Designing an antibody Fv against an M67 family peptidase

The target is an M67 family peptidase from a Candidatus Bathyarchaeota archaeon: MFVRIRESQIKLLIDEACCRNPIEACALLFGESSKDICFVKKVVVTPNILSSAIEFQISPELIVAELKKAETEGLELVGIFHSHPTTPYPSVVDLENMKLWVNVFWLIFSLTEGKIAVHLIRNKVLEEMELEIMS

The starting binder, numbered sequentially along each chain: VH: EVQLLESGPELVRLGASVKVSCKASGYTFTGLAMYWVKQSHGKSLEWIGYIYPYDGVTSYNQKFKGKATLTVDKSSSTAFMHLNSLTSEDSAVYYCARRDYDSDTSAIEFYWGQGTSVTVSS VL: DIVMTQAAPSVPVTPGESVSISCRSSKSLLPYYGSIRLYWFLQRPGQSPQLLIYRASSRASGVPDRFSGSGSGTAFTLRISKVEAEDVGVYYCMQLLQYPITFGGGTKLDVK

Folding the sequences together gives this model.
């Protein structure tokens, strides 16, 4: 299974992470999914309501509002983006939260490594997914 | 449609304070920063600082630490800049500006208020 | 602090001609990762600045294709082909690589 995202979308996410540093940046990723492919069509950069360098939270009210808006456009929540100061891998806190987000991939950008990695919990197992960046 | 409407011109005395407001219409909060910028007569633009409207996190240009204080009122979608201990060097036009983006294309957008003239008189 | 320099404070131009406006940074704006966060703004007389170019070369929404940006590292150029009377104003470059955000001194385009 892999994730397709446009270069313009990746540029926005990385730039926001850089600008928000040292606070974790976060975003909701909407699009379409099939058995083998998630295609990101819309990016909603969200406030990190914890204002923290080591964890993030998106307003539940904002999540509900954006889910409703996406539904009217025929889109679903396919992923969550956030930045880390160190590695592009889920923290212990992230792993606990990922269990609550069924079929939603996590796109994590490392500020110090300059790398993105994509993660999904499938059948209670953490998997790293492939990322395809399109023009 | 996003618009930034600043408060009107201010004529203030040396040593006084002033509070400039910037109301965002059509949008109640954003994941991106709100900036404040100074433009002195005959000079370029100077960045004062930013505030993230939702969480109130700020950062200041060192030149303006102690001079400017940035706040927001989310319920009114209004950002504020408070300038204290005014001197003639503080006479300028002050802009609020918001970095934003198109959620579908991820193209960058940048909106500016109309500017607030502050004149400090002796 | 990154110093942004626009060496020409004013450039005269005749409508229909092309012009280039230069901006240099005291430090490379090529990021370790992400985009070149170099912006161009136009401030028309009596108006607020408006965004023309972001990421050194991307046109903002609604900006005519006669405006183009180029450059990398420390040297950047805004090109205006077939200048129109409405293009009069002051052009500023701005960097958002690191705080504090800094602007060039501005280049006034004198359309004759």
């Amino acid at each position: 299974m892999f994730v397709r995202i446009r270069e313009s979308q990746i540029k926005l996410l990385i730039d926001e992470a850089c600008c928000r540093n040292p606070i974790e940046a976060c975003a909701l990723l909407f699009g379409e999914s099939s058995k083998d492919i998630c295609f990101v069509k819309k990016v909603v950069v969200t406030p990190n309501i914890l204002s923290s360098a080591i964890e993030f939270q998106i307003s539940p009210e904002l999540i509900v509002a954006e889910l409703k808006k996406a539904e009217t456009e025929g889109l679903e929540l396919v992923g969550i983006f956030h930045s880390h100061p160190t590695t592009p891998y889920p923290s212990v806190v992230d792993l606990e939260n990922m269990k609550l987000w069924v079929n939603v991939f996590w796109l994590i950008f490392s500020l110090t490594e300059g790398k993105i990695a994509v993660h999904l919990i499938r059948n209670k197992v953490l998997e790293e997914m492939e990322l395809e960046i399109m023009s | 449609e996003v618009q930034l409407l600043e408060s009107g011109p201010e004529l203030v005395r040396l040593g006084a304070s002033v509070k400039v407001s910037c109301k965002a219409s059509g949008y109640t909060f954003t994941g991106l920063a709100m900036y404040w910028v100074k433009q002195s007569h005959g000079k370029s633009l100077e960045w004062i600082g930013y505030i993230y409207p939702y969480d109130g996190v700020t950062s200041y240009n060192q030149k303006f630490k102690g001079k400017a204080t940035l706040t927001v009122d989310k319920s009114s979608s209004t950002a504020f800049m408070h300038l204290n201990s005014l001197t003639s060097e503080d006479s300028a036009v002050y802009y609020c500006a918001r970095r934003d983006y198109d959620s579908d294309t991820s193209a960058i957008e940048f909106y500016w208020g109309q500017g607030t003239s502050v004149t400090v008189s002796s | 602090d990154i110093v942004m320099t626009q060496a020409a404070p004013s450039v005269p131009v005749t409508p229909g001609e092309s012009v280039s406006i230069s901006c240099r940074s005291s430090k490379s704006l090529l990021p370790y990762y992400g985009s070149i966060r170099l912006y161009w703004f136009l401030q028309r007389p009596g108006q607020s600045p408006q965004l023309l170019i972001y990421r050194a070369s991307s046109r903002a929404s609604g900006v005519p294709d006669r405006f183009s940006g180029s450059g990398s590292g420390t040297a950047f150029t805004l090109r205006i082909s077939k200048v129109e009377a409405e293009d009069v104003g002051v052009y500023y470059c701005m960097q958002l690589l690191q705080y504090p955000i800094t602007f060039g001194g501005g280049t006034k385009l004198d359309v004759k």

None of these binders has been made or tested, so every structure and binding effect is a prediction.

1. Do heavy p.Ser103Asp and light p.Arg55His make a better binder? Heavy Ser103 rests on target Lys42 and shares a backbone hydrogen bond with Val43; light Arg55 touches target Lys11 and salt-bridges Asp15. No, the prediction is a far worse one. The variant cannot be placed reliably on the target, so contacts cannot explain why. The starting design remains the template, the best so far and the base for further mutations.

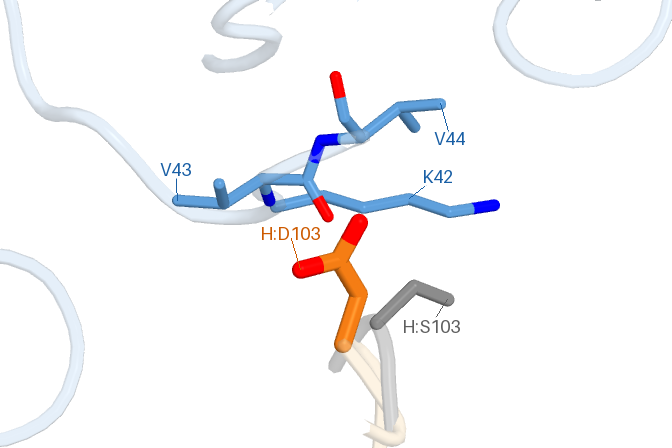
Heavy p.Ser103Asp, overlaid on the earlier pose, with the old side chain gray, the new one orange and target Lys42, Val43 and Val44 blue. Throughout, dashed lines are the polar contacts of just the one model drawn; a bond that most other predictions lack is treated as absent in the text.

2. Up, down or flat: binding after light p.Arg37Gln, p.Leu97Gln and p.Ile101Pro? Light Arg37 salt-bridges target Asp15, while the other two make no lasting contact. Up, by prediction. Light Gln37 hydrogen-bonds to target Asp15 and touches Cys18, light Gln97 grazes target Asn21, and light Pro101 stays clear. The whole binder also shifts, so the gain may reflect a better overall fit. All three mutations enter the template.

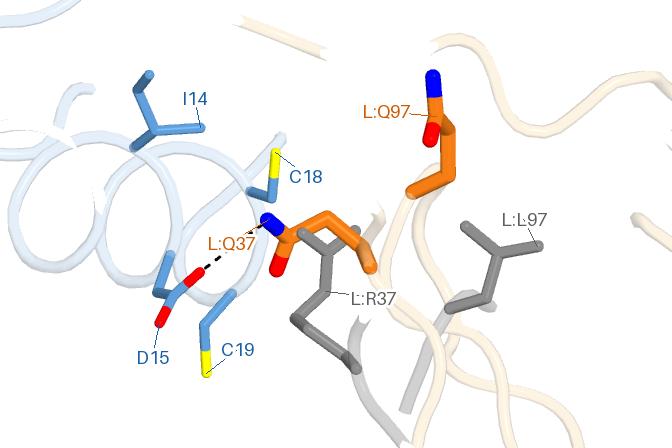
Light p.Arg37Gln and p.Leu97Gln with target Ile14, Asp15, Cys18 and Cys19.

3. True or false: heavy p.Leu32Lys with light p.Arg55Gly would cost some binding? Heavy Leu32 lies against target Val45; light Arg55 meets target Lys11 and Asp15. True, the predicted loss is large. Neither replacement holds on to the target. Giving up a hydrophobic contact and a long interface side chain together is a plausible cause. The template stays.

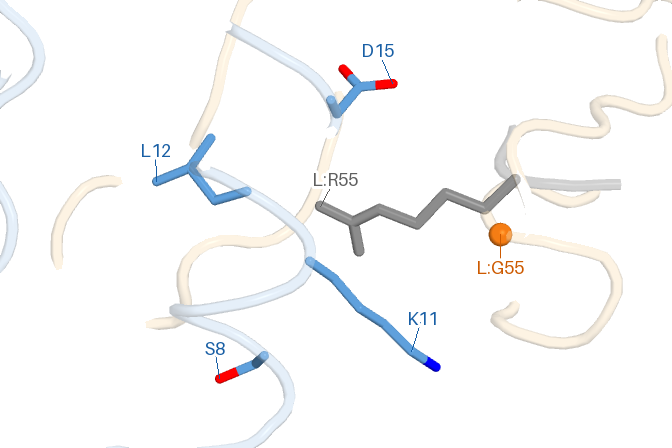
Light p.Arg55Gly with target Lys11, Leu12 and Asp15.

4. How does binding shift, if at all, with light p.Tyr99Asn? The tyrosine leans on target Asn21 and Pro22. Predicted binding shifts upward. Light Asn99 hydrogen-bonds to the backbone of target Asn21, suggesting that a small amide suits this loop better than a bulky ring. The mutation joins the template.

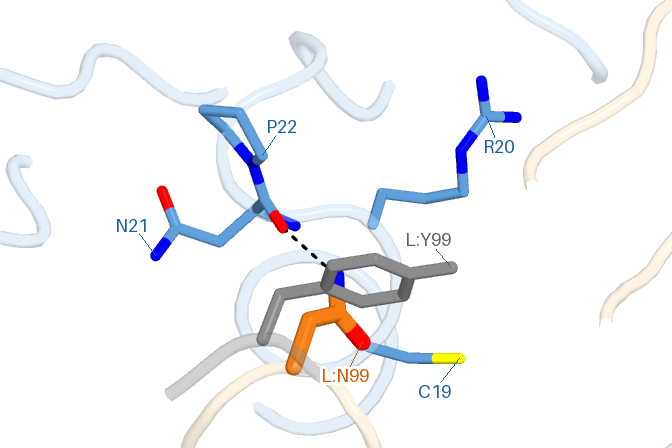
Light p.Tyr99Asn with target Cys19 through Pro22.

5. Does heavy p.Tyr101Phe improve the binder? The tyrosine touches target Leu12 and Val45 and hydrogen-bonds to the Val45 backbone. No, it is predicted to bind worse. Phenylalanine keeps target Leu12 but loses Val45. Only the hydroxyl is removed, so its hydrogen bond probably helps anchor this loop. The template keeps tyrosine.

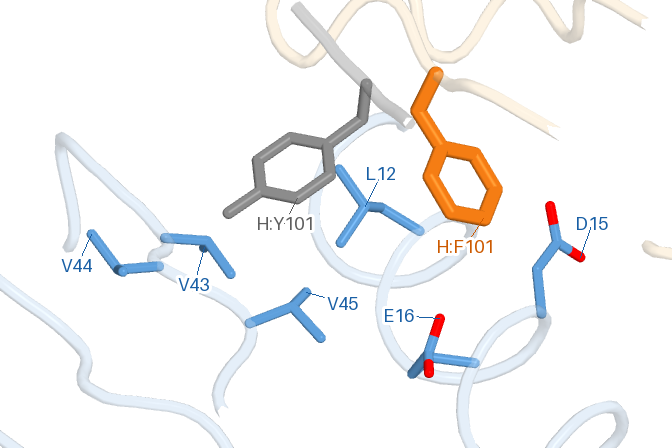
Heavy p.Tyr101Phe with target Leu12, Glu16 and Val45.

6. Up, down or flat after heavy p.Tyr52Phe and p.Arg99His? Heavy Tyr52 hydrogen-bonds to target Glu16 and Arg20 and touches Pro47; heavy Arg99 salt-bridges target Glu16 and touches Cys19. Computed binding is far down. Heavy Phe52 only rests on target Arg20, and heavy His99 scarcely reaches its neighbours. Target Glu16 loses its polar partners, the likely cause, though the two effects cannot be separated. Neither mutation is kept.

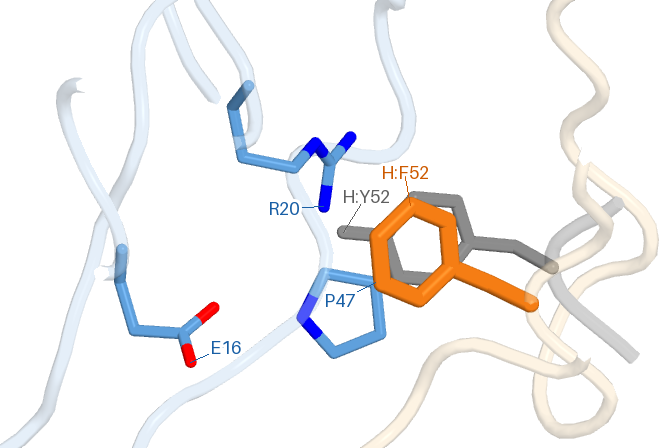
Heavy p.Tyr52Phe with target Glu16, Arg20 and Pro47.

7. True or false: light p.Gln37Lys and p.Arg55Tyr would weaken binding? Both old residues engage target Asp15, the glutamine by a hydrogen bond and the arginine by a salt bridge. True, modelled binding drops. Light Lys37 now supplies a salt bridge, and light Tyr55 lies against target Lys11 and Asp15. Pairing the charge of Asp15 is apparently not enough. The template stands.

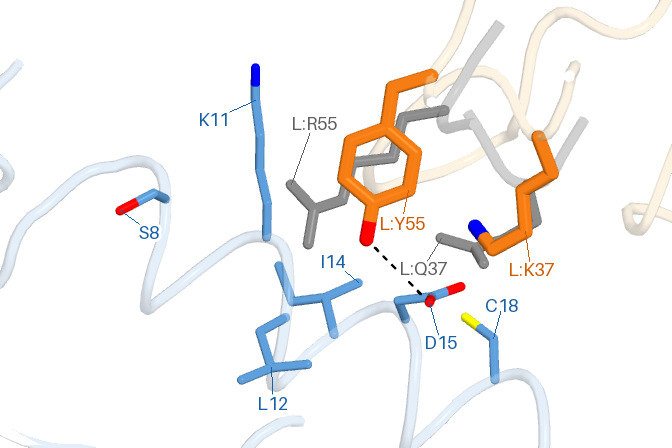
Light p.Arg55Tyr and p.Gln37Lys with target Lys11, Asp15 and Cys18.

8. How does binding respond to heavy p.Leu32Pro, heavy p.Tyr54Thr and light p.Gln37Ser? On the target, the leucine meets Val45, the tyrosine Ile49 and Ser59, and the glutamine Asp15 and Cys18. The prediction shifts downward. Proline loses contact, threonine touches target Pro47 instead, and serine only brushes the glutamine's partners. Lost hydrogen bonds to target Ser59 and Asp15 may contribute. None is carried forward.

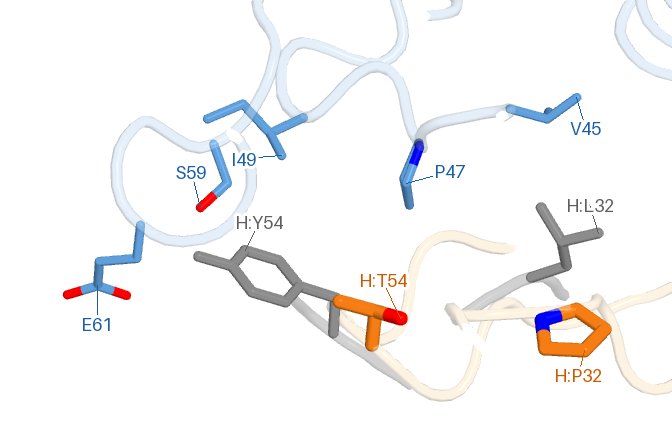
Heavy p.Tyr54Thr and p.Leu32Pro with target Val45, Pro47, Ile49 and Ser59.

9. Does heavy p.Tyr50His make a better binder? The tyrosine only skims target Arg20 and Ile23. No, predicted binding is about the same. Histidine makes no lasting contact, and there is probably little to lose here in this template, which keeps its tyrosine.

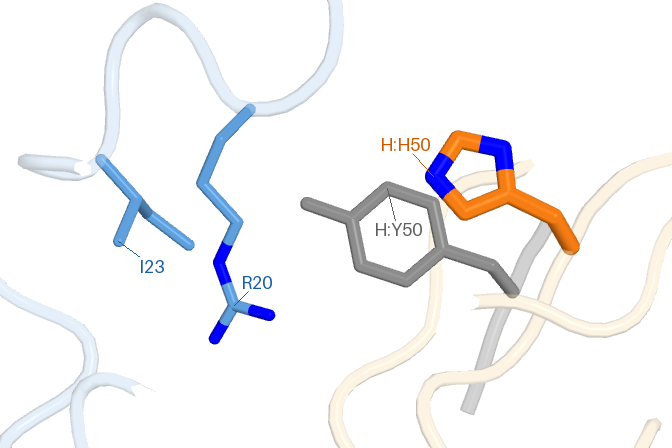
Heavy p.Tyr50His with target Arg20 and Ile23.

10. Up, down or flat after heavy p.Leu32Ser, heavy p.Ser106Gln and light p.Arg55Gly? On the target, the leucine touches Val45, the serine Ser8 and Leu12, and the arginine Lys11 and Asp15. Down, as computed. Heavy Gln106 hydrogen-bonds to target Arg6 and Ser8, but the other replacements lose nearly all contact, and heavy Tyr101 releases target Val45. These losses seem to outweigh the new bonds. The template is unchanged.

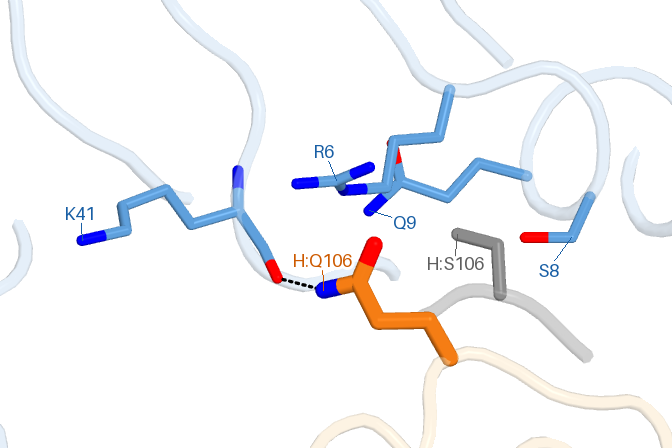
Heavy p.Ser106Gln with target Arg6, Ser8 and Gln9, the old binder overlaid on the new pose.

11. True or false: heavy p.Tyr101Val and light p.Tyr33Thr would cost binding? Heavy Tyr101 holds target Leu12 and Val45. Light Tyr33 nestles among target Ile10, Ile14, Lys115, Ile116 and Ile133, hydrogen-bonding to the Ile116 backbone. True, predicted binding falls steeply. Valine retains only target Leu12, and threonine only Ile10 and Ile14. Both appear too short to cover these hydrophobic surfaces and reach the backbone beyond. The tyrosines stay.

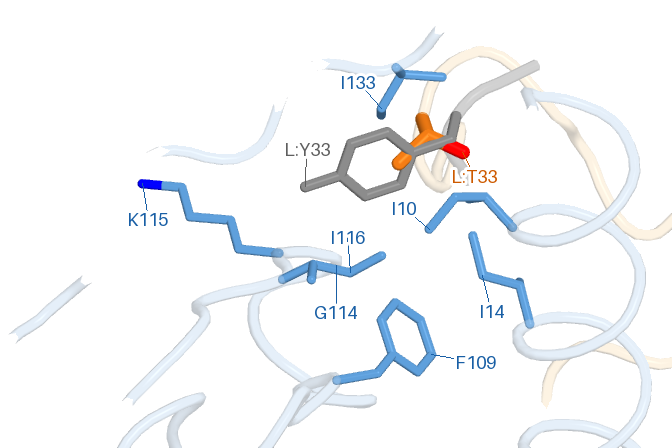
Light p.Tyr33Thr with target Ile10, Ile14, Ile116 and Ile133.

12. How does binding shift with heavy p.Leu32Pro, p.Ser103Asn and p.Ser106Thr? In order, the old residues touch target Val45, graze Lys42, and meet Ser8 and Leu12. It shifts downward in the model. Heavy Asn103 settles against target Lys42 and heavy Thr106 adds hydrogen bonds to target Ser8, but proline loses Val45. That loss, or proline's constraint on the loop, may outweigh the additions. The template stays.

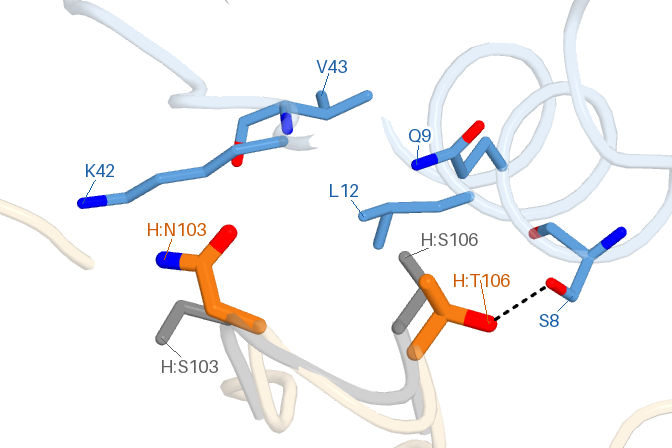
Heavy p.Ser106Thr and p.Ser103Asn with target Ser8, Leu12 and Lys42.

13. Do heavy p.Phe29Tyr and light p.Leu96Gln make a better binder? The phenylalanine has no stable contact in this template, and the leucine just brushes target Cys18 and Cys19. Yes, they are predicted to. Heavy Tyr29 hydrogen-bonds to the target Val45 backbone and touches Leu62, while light Gln96 rests against target Cys19. Either could supply the gain, and both enter the template.

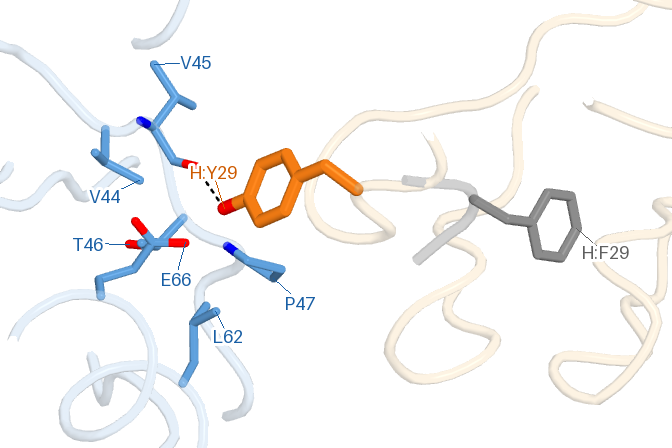
Heavy p.Phe29Tyr with target Val45 and Leu62, the old binder overlaid on the new pose.

14. Up, down or flat after heavy p.Arg99Lys and light p.Tyr33Ser? The arginine salt-bridges target Glu16; the tyrosine covers the isoleucine-rich patch around target Ile116. Far down, by prediction. Lysine preserves the salt bridge, whereas serine leaves the patch and hydrogen-bonds to the target Gly114 backbone. The missing ring is the likelier cause, though this step does not isolate it. Neither mutation is kept.

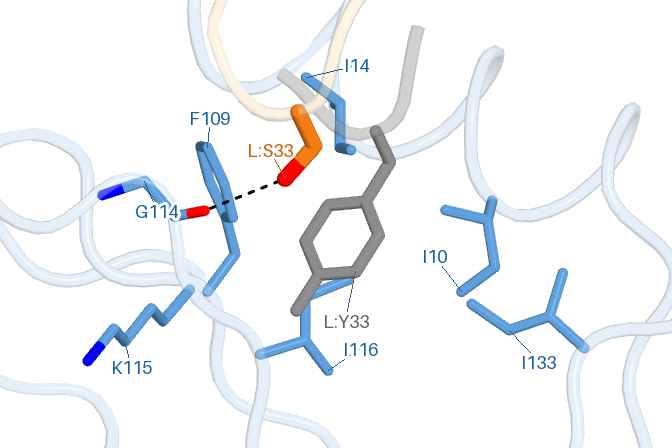
Light p.Tyr33Ser with target Ile10, Ile14, Gly114 and Ile116.

15. True or false: heavy p.Gly31Leu, p.Asp55Thr and p.Ala107Gly would cost binding? The glycine grazes target Pro47, the aspartate skims Pro47 through Ile49, and the alanine has no lasting contact. False, predicted binding improves. Heavy Leu31 lies against target Pro47 and Leu62, heavy Thr55 meets target Pro47 and Ile49, and heavy Gly107 stays clear. Better coverage of this nonpolar surface probably helps, although heavy Tyr29 loses its hydrogen bond. All three join the template.

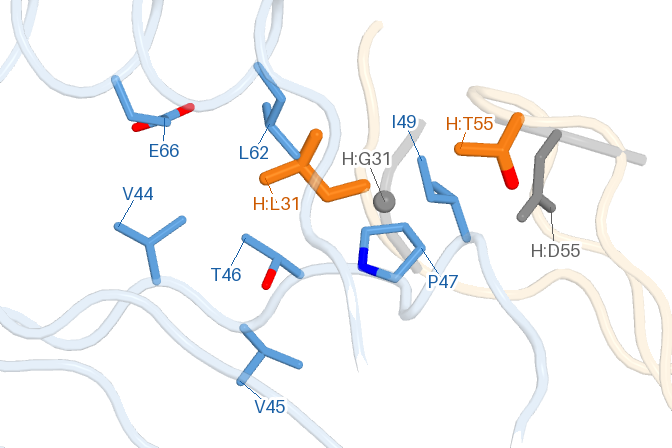
Heavy p.Gly31Leu and p.Asp55Thr with target Pro47, Ile49 and Leu62.

16. How does binding shift, if at all, with heavy p.Leu31Tyr, heavy p.Tyr50Ser and light p.Arg55Asp? On the target, the leucine touches Pro47 and Leu62, the tyrosine Arg20, and the arginine Lys11 and Asp15. The prediction hardly shifts. Heavy Tyr31 keeps the leucine's contacts and adds a backbone hydrogen bond to target Arg20, while heavy Ser50 loses contact. Light Asp55 still touches target Lys11 but puts a like charge beside Asp15. New contacts may offset this, so the arginine's salt bridge seems dispensable here. The template stays.

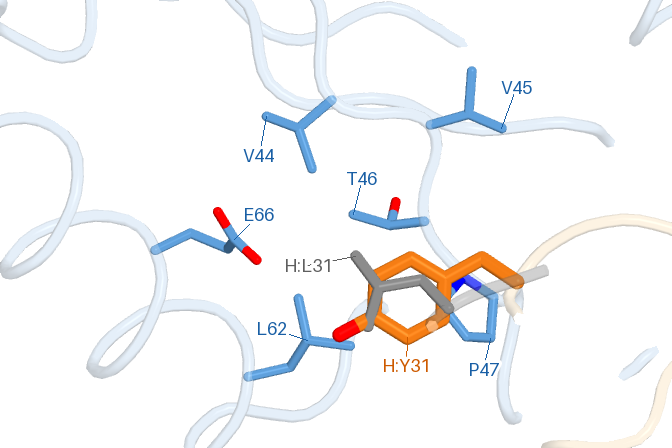
Heavy p.Leu31Tyr with target Val45, Pro47 and Leu62.

The best design is the template from step 15, which combines the mutations of steps 2, 4, 13 and 15 and is predicted to bind far better than the start: VH: EVQLLESGPELVRLGASVKVSCKASGYTYTLLAMYWVKQSHGKSLEWIGYIYPYTGVTSYNQKFKGKATLTVDKSSSTAFMHLNSLTSEDSAVYYCARRDYDSDTSGIEFYWGQGTSVTVSS VL: DIVMTQAAPSVPVTPGESVSISCRSSKSLLPYYGSIQLYWFLQRPGQSPQLLIYRASSRASGVPDRFSGSGSGTAFTLRISKVEAEDVGVYYCMQQQQNPPTFGGGTKLDVK

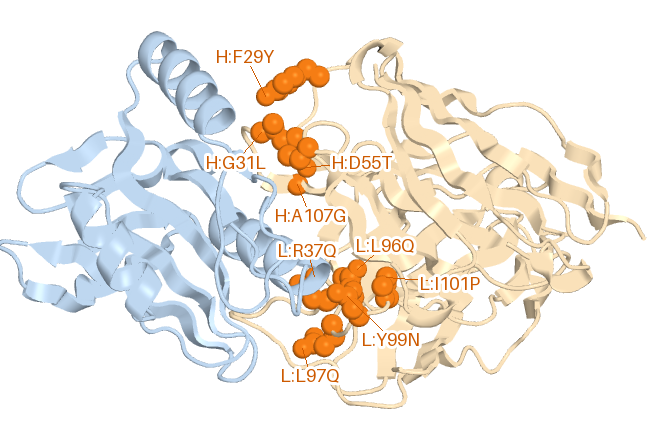
The final complex, with the target pale blue, the binder pale orange and side chains that differ from the start as orange spheres.

Against this target, the predictions favor tyrosines that cover hydrophobic surface while hydrogen-bonding to backbone: heavy Tyr101 at target Leu12 and Val45, and light Tyr33 around target Ile116. Along the helix carrying target Asp15, Glu16 and Arg20, they favor polar partners: light Gln37, light Arg55, heavy Tyr52 and heavy Arg99. A small amide, light Asn99, suits the adjoining loop, while heavy Leu31 and Thr55 offer uncharged contact to target Pro47, Ile49 and Leu62.

The predictions argue against shrinking those anchoring tyrosines, removing the heavy Tyr101 hydroxyl or leaving target Glu16 unpaired. Every variant replacing heavy Leu32 also fares worse, as do most replacing light Arg55. Only the preferences for light Asn99 and heavy Tyr101 rest on single mutations; the rest are inferred from combinations. Extra hydrogen bonds at the edge are not expected to make up for lost anchors.